# Substitutions in an antibody Fv against thioredoxin

The target is thioredoxin from Deinococcus.

Target sequence: MNMHRLNDITFAAGVAEGYTLVDFWAPWCAPCRLIGPVLEELAREYQGRISVAKLNVDESAATALRYRAMSLPTLILFKDGEPVRTTVGAQPKRNLKAMLDSELAQDAD

Starting Fv, numbered sequentially along each chain: VH: EVKLVESGGGLVQPGGSLRLSCATSGFTLSDHHMAWVRQPPGKALEWLAFIRKSSKGGTTDYSASVKGRFTISRDNSQSILYLQMNTLRAEDSATYYCARQSKIIYAMEYWGQGTLVTVSA VL: QVLMTQTPLSLPVSLGDQASISCRSSQSLLQVNGNNLLEWYLQKPGQSPKLLIYKGQFRASGVPDRFSGSGSGTDFTLKISRVEAEDLGVYYCFQRAQFPMTFGGGTKLEIK

Predicted complex (target, then binder):
């Protein structure tokens, strides 16, 4: 599976090192289904540099509350366990790529 | 461009001390984990010491072979990484490399050319 | 500490041959996020080591696609599909999953 499932127990370890883009979603969220294929594409394209994961807010309310993922989908890019970028709502792939590439460029020397 | 240049190696007697320097340029030293790795002549690489980037507290870890005798440190304002080596032994004779870990993949992407330390009476 | 065992210790080849190097760790290098914290380095004669493969399978920038890494957990393999003269040297696997970080003993790739 290219995208890892995270929950309240595994979240901290799952985002602790490097870049992880986390999709906060729910089954009742119709726009969340629209971005699923886009996120699968990004997971393949950024293998080794950015991990892509998802968290079901119905199953992991504590983490969802901690990061204020109230409007879905919410995508948060973590770096070494800290949030560095957030988008809310379904975004075109090009916007997500631009965000990811911008962060990678800041860390390239 | 990223550059790492080790210096300070040389001949030292057993029980002696030596401080190695790794001059860095082309990046912000405090943003990176840094390591020292050594290689005795004709032998395998040995990881020695690690200092975390400042945002991770700048904490350190050591191999068992050098813990208590060697100290990794850095001066972020001068962009120099150090390895203080005390109580040197013959088995510490090696080429010493400094290495920078990548922010993105955390592997040792950049290495210096090495500096030779010879411990002998 | 995690023991890293490489085989073979020496691998003589003719140019153009396929080469395969094995690395086995005494403990799993697989993290909860699915990453294997295993790297491959090449040290060419007279040079500093250079990163080839990270996270067990991904090529570092500038590494030719004839290099490939595979494996997970405790068993890892580096393959070179067609050996070139510039590939000669000593290959090391390295784990950073647990402190102290450790190298394998090395595999010397050399001409028959």
């Amino acid at each position: 599976m290219n995208m890892h499932r995270l929950n309240d127990i595994t979240f901290a370890a799952g985002v602790a090192e490097g870049y992880t883009l986390v999709d906060f979603w729910a089954p009742w969220c119709a726009p969340c289904r629209l971005i699923g294929p886009v996120l699968e594409e990004l997971a393949r394209e950024y293998q080794g540099r950015i991990s892509v994961a998802k968290l079901n807010v119905d199953e992991s309310a504590a983490t969802a509350l901690r990061y204020r993922a109230m409007s879905l989908p919410t995508l948060i890019l973590f770096k070494d366990g800290e949030p560095v970028r957030t988008t809310v709502g379904a975004q075109p792939k090009r916007n997500l790529k631009a965000m990811l590439d911008s962060e990678l460029a800041q860390d390239a020397d | 461009e990223v550059k790492l240049v080790e210096s300070g190696g040389g001949l030292v007697q057993p029980g002696g001390s030596l401080r190695l320097s790794c001059a860095t340029s082309g990046f912000t030293l405090s943003d990176h984990h840094m390591a020292w790795v050594r290689q005795p002549p004709g032998k395998a690489l040995e990881w020695l010491a690690f200092i975390r980037k400042s945002s991770k507290g700048g904490t350190t870890d050591y191999s068992a072979s050098v813990k208590g005798r060697f100290t990794i440190s850095r001066d972020n304002s001068q962009s120099i990484l150090y390895l203080q080596m005390n109580t040197l032994r013959a088995e510490d004779s090696a080429t010493y490399y400094c290495a920078r870990q990548s922010k993105i993949i955390y592997a040792m992407e950049y290495w210096g050319q090495g500096t030779l330390v010879t411990v002998s009476a | 500490q995690v023991l890293m065992t490489q085989t073979p210790l020496s691998l003589p080849v003719s140019l153009g041959d396929q080469a395969s190097i094995s690395c086995r760790s005494s403990q799993s290098l697989l993290q909860v996020n699915g990453n294997n914290l295993l790297e491959w380095y090449l040290q060419k004669p007279g040079q500093s080591p250079k990163l080839l493969i990270y996270k067990g399978q991904f090529r570092a920038s500038g590494v030719p696609d004839r290099f490939s890494g595979s494996g997970s957990g405790t068993d890892f393999t580096l393959k070179i599909s067609r050996v070139e003269a510039e590939d000669l040297g000593v290959y090391y696997c390295f784990q950073r999953a647990q402190f102290p970080m450790t190298f394998g003993g090395g595999t010397k790739l050399e001409i028959k």

Every structure and binding outcome here comes from prediction, and nothing is measured.

## 1. VH Phe27 and VL Asn33, Leu37 and Arg96

VH Phe27→Lys + VL Asn33→Glu + VL Leu37→Lys + VL Arg96→Tyr is predicted to be damaging. VL Arg96 forms a salt bridge with target Glu17, which the tyrosine only grazes. VL Lys37 supplies a replacement bridge, while VL Glu33 keeps the backbone hydrogen bond to target His4 and rests against target Gly14. VH position 27 has no stable contact either way.

Moving the positive charge may be a poor exchange, but the substitutions cannot be judged separately. The starting Fv remains the parent sequence, on which the next variant is built.

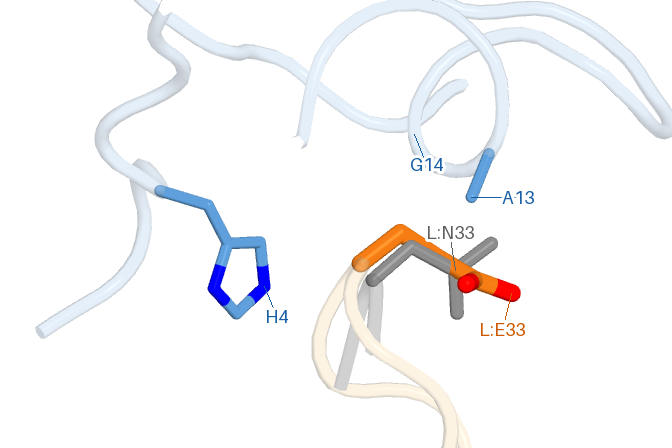
VL Asn33→Glu, with the old side chain in gray, the new one in orange, and target His4, Ala13 and Gly14 in blue. The close-ups each come from a single predicted structure, whose polar contacts are dashed; the text goes by what most predictions agree on, which may be fewer bonds.

## 2. VH Ile104 and Ile105

The variant VH Ile104→Pro + VH Ile105→Met is predicted to be severely damaging. In the parent's CDR-H3, Ile104 lies against target Arg49, Leu104 and Asp107, while Ile105 skims target Gly48. The variant cannot be placed reliably on the target. Proline restricts the backbone and may distort the loop, although the methionine could contribute. Neither is kept.

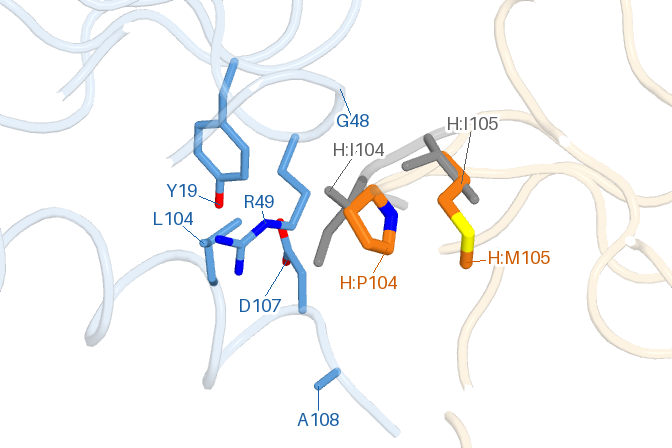
VH Ile104→Pro + VH Ile105→Met, overlaid on the parent's pose near target Gly48, Arg49, Leu104 and Asp107.

## 3. VH Tyr110

VH Tyr110→Lys is predicted to be advantageous. This CDR-H3 tyrosine only brushes target Asp109, and the lysine makes no lasting contact, so direct contacts do not explain the gain. A positive charge may suit the target's acidic C-terminal tail from a distance. The variant becomes the parent sequence.

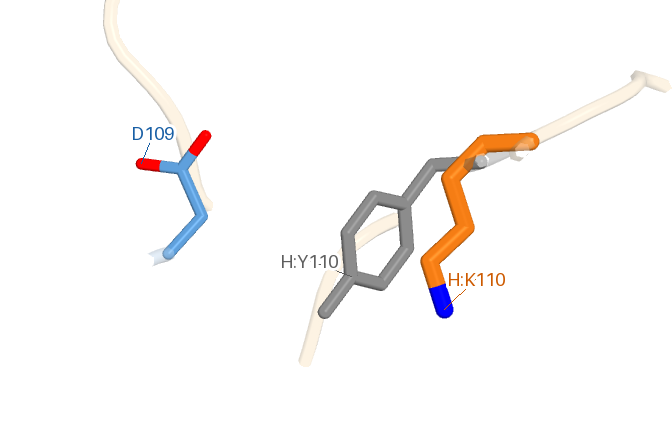
VH Tyr110→Lys, shown with target Asp109.

## 4. VL Leu37 and Arg96

Together, VL Leu37→Phe + VL Arg96→Lys are predicted to be damaging. VL position 37 stays in marginal contact with target Glu17, but VL Lys96 fails to maintain the arginine's salt bridge to it. Since the charge is conserved, arginine's reach and broad guanidinium group may matter, though the phenylalanine could also account for the loss. The parent sequence stands.

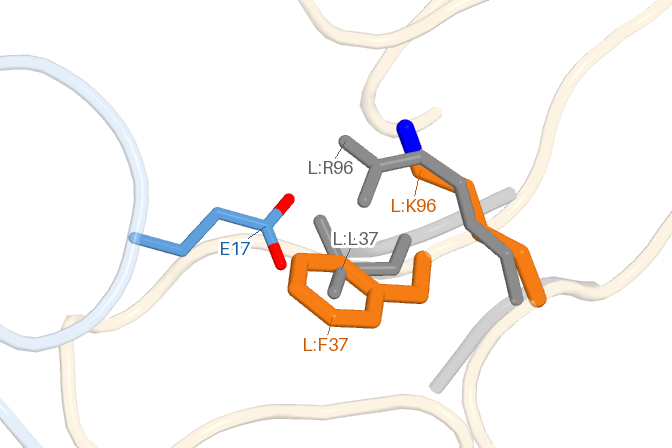
VL Leu37→Phe + VL Arg96→Lys around target Glu17.

## 5. VH His32, His33, Lys56 and Lys103

The combination VH His32→Gly + VH His33→Asn + VH Lys56→Phe + VH Lys103→Arg is predicted to be advantageous. In CDR-H3, Arg103 preserves the lysine's packing against target Asp107 and its salt bridge with target Asp109. It adds hydrogen bonds to the backbone of target Asp107 and Ala108, and its own backbone bonds to target Lys79.

VH Gly32 gives up a hydrogen bond to target Asp109, and VH Phe56 still leans on target Asp80 but no longer bonds to its backbone. VH position 33 stays without stable contact. The arginine's richer hydrogen bonding is a plausible cause, but it is not isolated. All four substitutions enter the parent sequence.

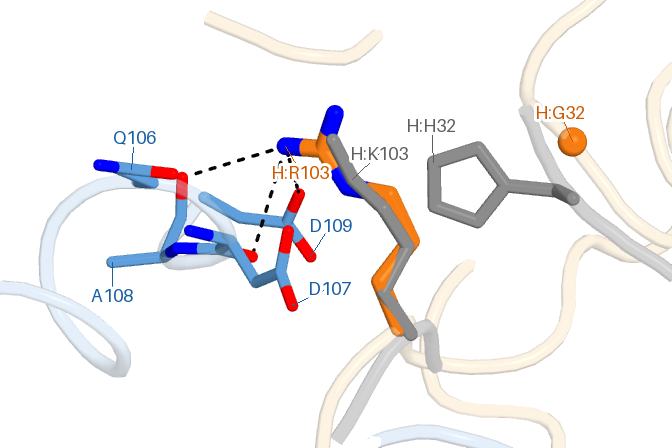
VH Lys103→Arg + VH His32→Gly, with target Gln106, Asp107, Ala108 and Asp109.

## 6. VL Gln31

VL Gln31→Met is predicted to be tolerated, with essentially no change. Neither side chain at this CDR-L1 position engages the target consistently, which probably explains why trading a polar amide for a hydrophobic thioether matters little. The parent sequence keeps glutamine.

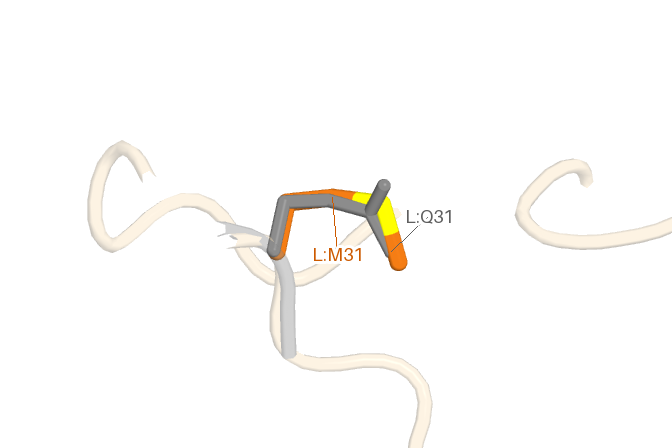
VL Gln31→Met, with no target residue near enough to draw.

## 7. VH Tyr106 and Glu109

In CDR-H3, VH Tyr106→Gly + VH Glu109→Arg is predicted to be advantageous. VH Glu109 holds a negative charge close to target Asp109, and arginine turns that pairing into a salt bridge. VH Arg100 loses its own bridge to that aspartate but gains a hydrogen bond to the backbone of target Ala108.

Glycine sacrifices the tyrosine's packing against target Glu17, Gly18, Lys79 and Asp80, along with a hydrogen bond to Asp80. Relief of repulsion may outweigh this loss, or glycine may help the loop settle. Both substitutions are carried forward.

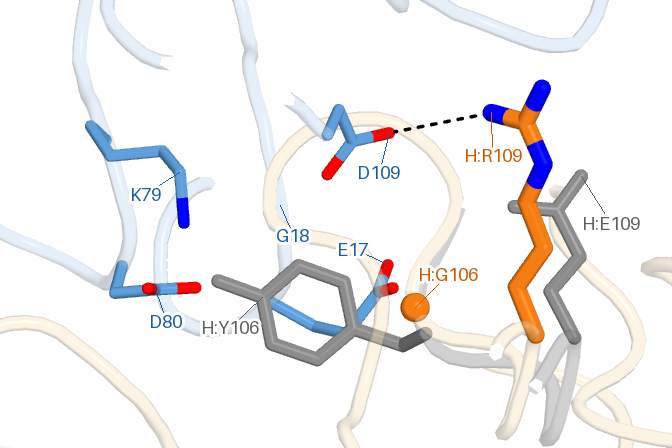
VH Tyr106→Gly + VH Glu109→Arg, with target Glu17, Gly18, Lys79, Asp80 and Asp109.

## 8. VH Asp31 and Ser102 and VL Asn33 and Leu37

VH Asp31→Pro + VH Ser102→Arg + VL Asn33→Asp + VL Leu37→Asp is predicted to be strongly damaging. In the parent, VH Ser102 hydrogen-bonds to target Asp109, while VL Asn33 bonds to target Glu17 and VL Leu37 packs against it.

No dependable binding arrangement emerges for the variant. The new aspartates may repel target Glu17, and arginine may crowd the serine's site. Any benefit of removing VH Asp31 from beside the similarly charged target Asp107 is hidden. The parent sequence is retained.

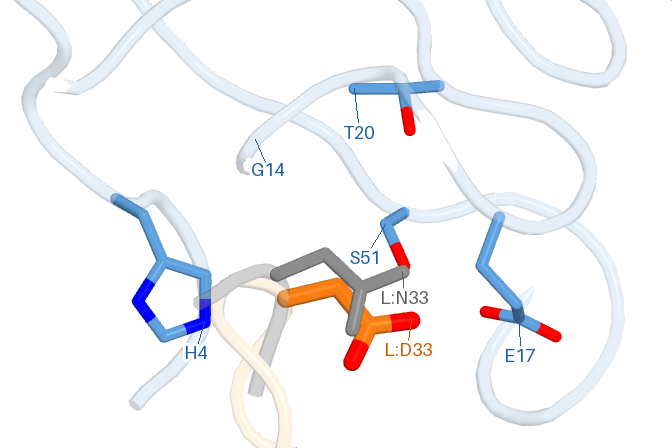
VL Asn33→Asp, superimposed on the parent's pose near target His4, Gly14 and Glu17.

## 9. VH Arg103 and VL Leu37

The pair VH Arg103→Asp + VL Leu37→Gly is predicted to be highly damaging. VH Arg103 by now hydrogen-bonds to target Tyr19 and the backbone of target Glu103, Leu104 and Asp107. An aspartate side chain cannot donate such bonds. It gains a salt bridge with target Lys79, but sits near the negative charges of target Asp80 and Asp107. VL Gly37 also loses the packing against target Glu17, so both substitutions may contribute, and both are dropped.

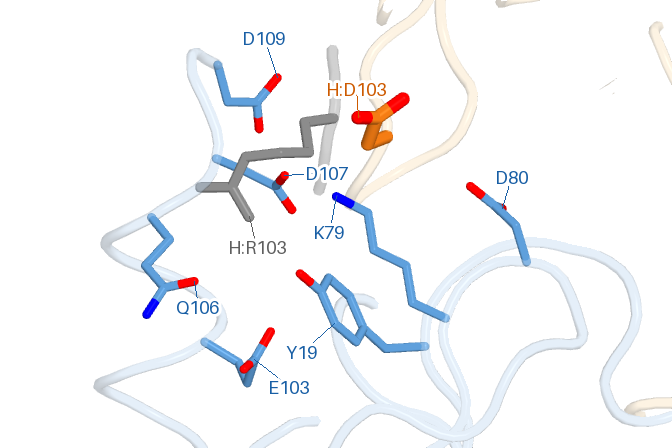
VH Arg103→Asp among target Tyr19, Lys79, Asp80, Glu103 and Asp107.

## 10. VH Ser102 and VL Asn33

Introducing VH Ser102→Arg + VL Asn33→Gln is predicted to be severely damaging. The modelled complex is too uncertain to assign new contacts. Both substitutions lengthen short hydrogen-bonding residues, which suggests limited room beside target Asp109, target Glu17 or both. Variant 8 shares VH Ser102→Arg, but it also alters VL Asn33, so the cause remains unresolved. The parent sequence is unchanged.

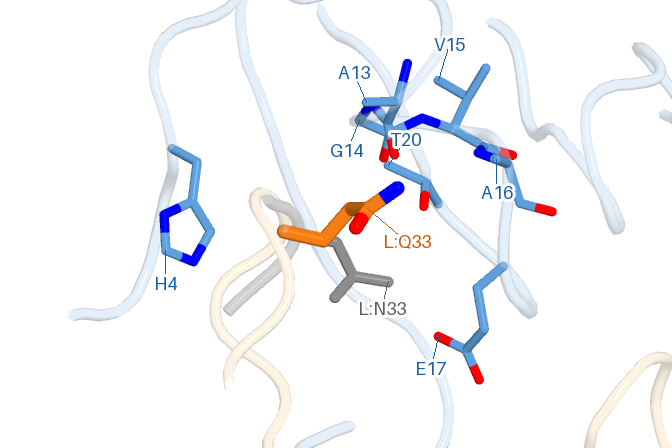
VL Asn33→Gln, placed on the parent's pose beside target His4, Ala13, Gly14 and Glu17.

## 11. VL Leu37

On its own, VL Leu37→His is predicted to be strongly damaging. Histidine replaces leucine's packing against target Glu17 with a hydrogen bond. Elsewhere, VH Arg103 loses its bond to target Tyr19, gains a salt bridge with target Asp107 and approaches the positive charge of target Lys79. The new polar contacts apparently do not repay the lost packing or the rearrangement. Leucine stays.

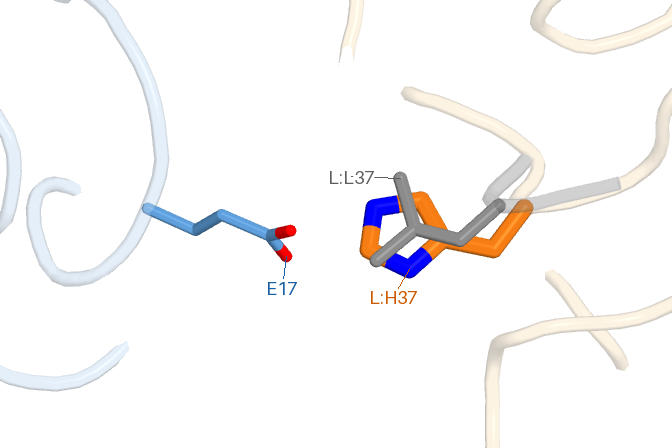
VL Leu37→His next to target Glu17.

## 12. VH Phe56

The CDR-H2 substitution VH Phe56→Leu is predicted to be tolerated, leaving the design about level with its parent. Leucine loses the ring's contact with target Asp80, and the salt bridge from VH Lys53 to that residue also disappears. This suggests that these contacts contribute little. The parent sequence retains phenylalanine.

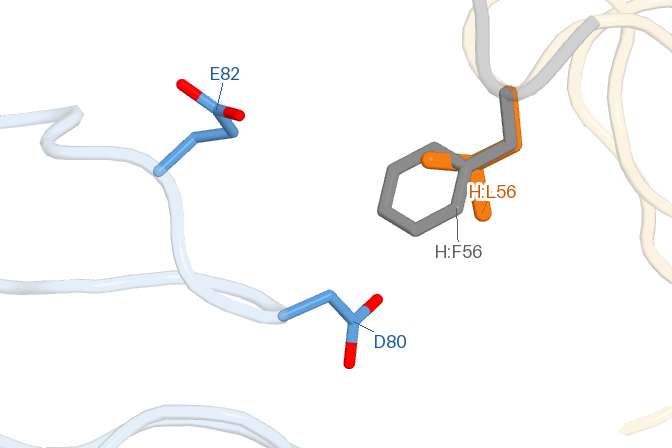
VH Phe56→Leu, with target Asp80 and Glu82.

## 13. VL Leu37 and Tyr54

VL Leu37→Glu + VL Tyr54→Lys is predicted to be highly damaging. The parent's leucine rests on target Glu17 and its framework tyrosine on target Gly48, whereas the variant finds no reliable placement. Glutamate may repel target Glu17, and lysine lacks a flat ring to cover the glycine's backbone. Either could be responsible, and neither is adopted.

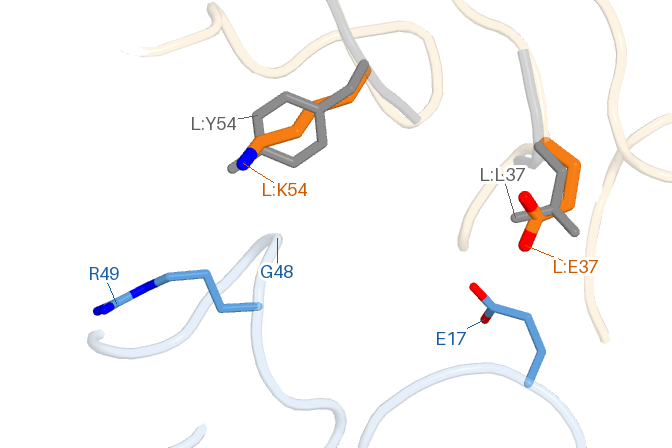
VL Leu37→Glu + VL Tyr54→Lys, overlaid on the parent's pose with target Glu17, Gly48 and Arg49.

## 14. VL Leu37

By itself, VL Leu37→Phe is predicted to be damaging, though less so than histidine. The ring still packs against target Glu17, yet VH Arg103 again trades its hydrogen bond to target Tyr19 for a salt bridge with target Asp107. Hydrophobicity alone seems insufficient here, and leucine's shape may help seat the wider interface. The parent sequence is kept.

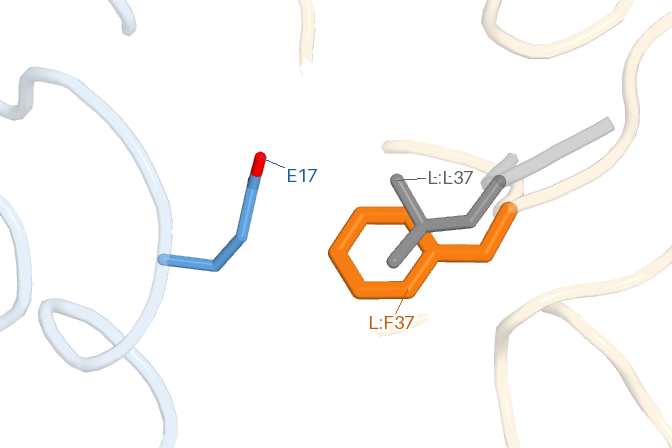
VL Leu37→Phe beside target Glu17.

## The resulting design

The best design overall is variant 7, predicted to be far better than the start and to have a confidently modelled interface. It carries VH His32→Gly + His33→Asn + Lys56→Phe + Lys103→Arg + Tyr106→Gly + Glu109→Arg + Tyr110→Lys, with VL unchanged.

Final sequence: VH: EVKLVESGGGLVQPGGSLRLSCATSGFTLSDGNMAWVRQPPGKALEWLAFIRKSSFGGTTDYSASVKGRFTISRDNSQSILYLQMNTLRAEDSATYYCARQSRIIGAMRKWGQGTLVTVSA VL: QVLMTQTPLSLPVSLGDQASISCRSSQSLLQVNGNNLLEWYLQKPGQSPKLLIYKGQFRASGVPDRFSGSGSGTDFTLKISRVEAEDLGVYYCFQRAQFPMTFGGGTKLEIK

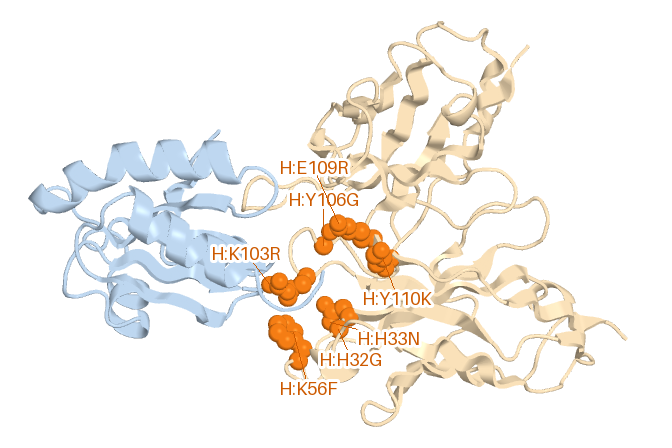
The whole final complex, with the target in pale blue, the Fv in pale orange and side chains that differ from the start as orange spheres.

## What this target wants from a binder

The predictions favor a CDR-H3 rich in positive charge and hydrogen-bond donors facing the target's acidic tail, Asp107 to Asp109. VH Arg100 and Arg103 bond to target backbone, VH Arg109 forms a salt bridge, the small VH Ser102 adds a hydrogen bond, and VH Ile104 provides hydrophobic packing. Among the retained substitutions, only VH Tyr110→Lys shows its predicted benefit in isolation.

Around target Glu17, they favor the original VL residues: a short amide at Asn33, an aliphatic side chain at Leu37 and a long cation at Arg96. The evidence is most direct for VL Leu37. The aromatic VL Tyr54 covers target Gly48, while VL position 31 and VH position 56 each accept the alternative tried alone.

The predictions discourage histidine or phenylalanine at VL position 37. With less certainty, because the substitutions come in combinations, they also discourage acidic side chains near target Glu17 or the tail, a bulky residue at VH position 102 and proline at VH position 104.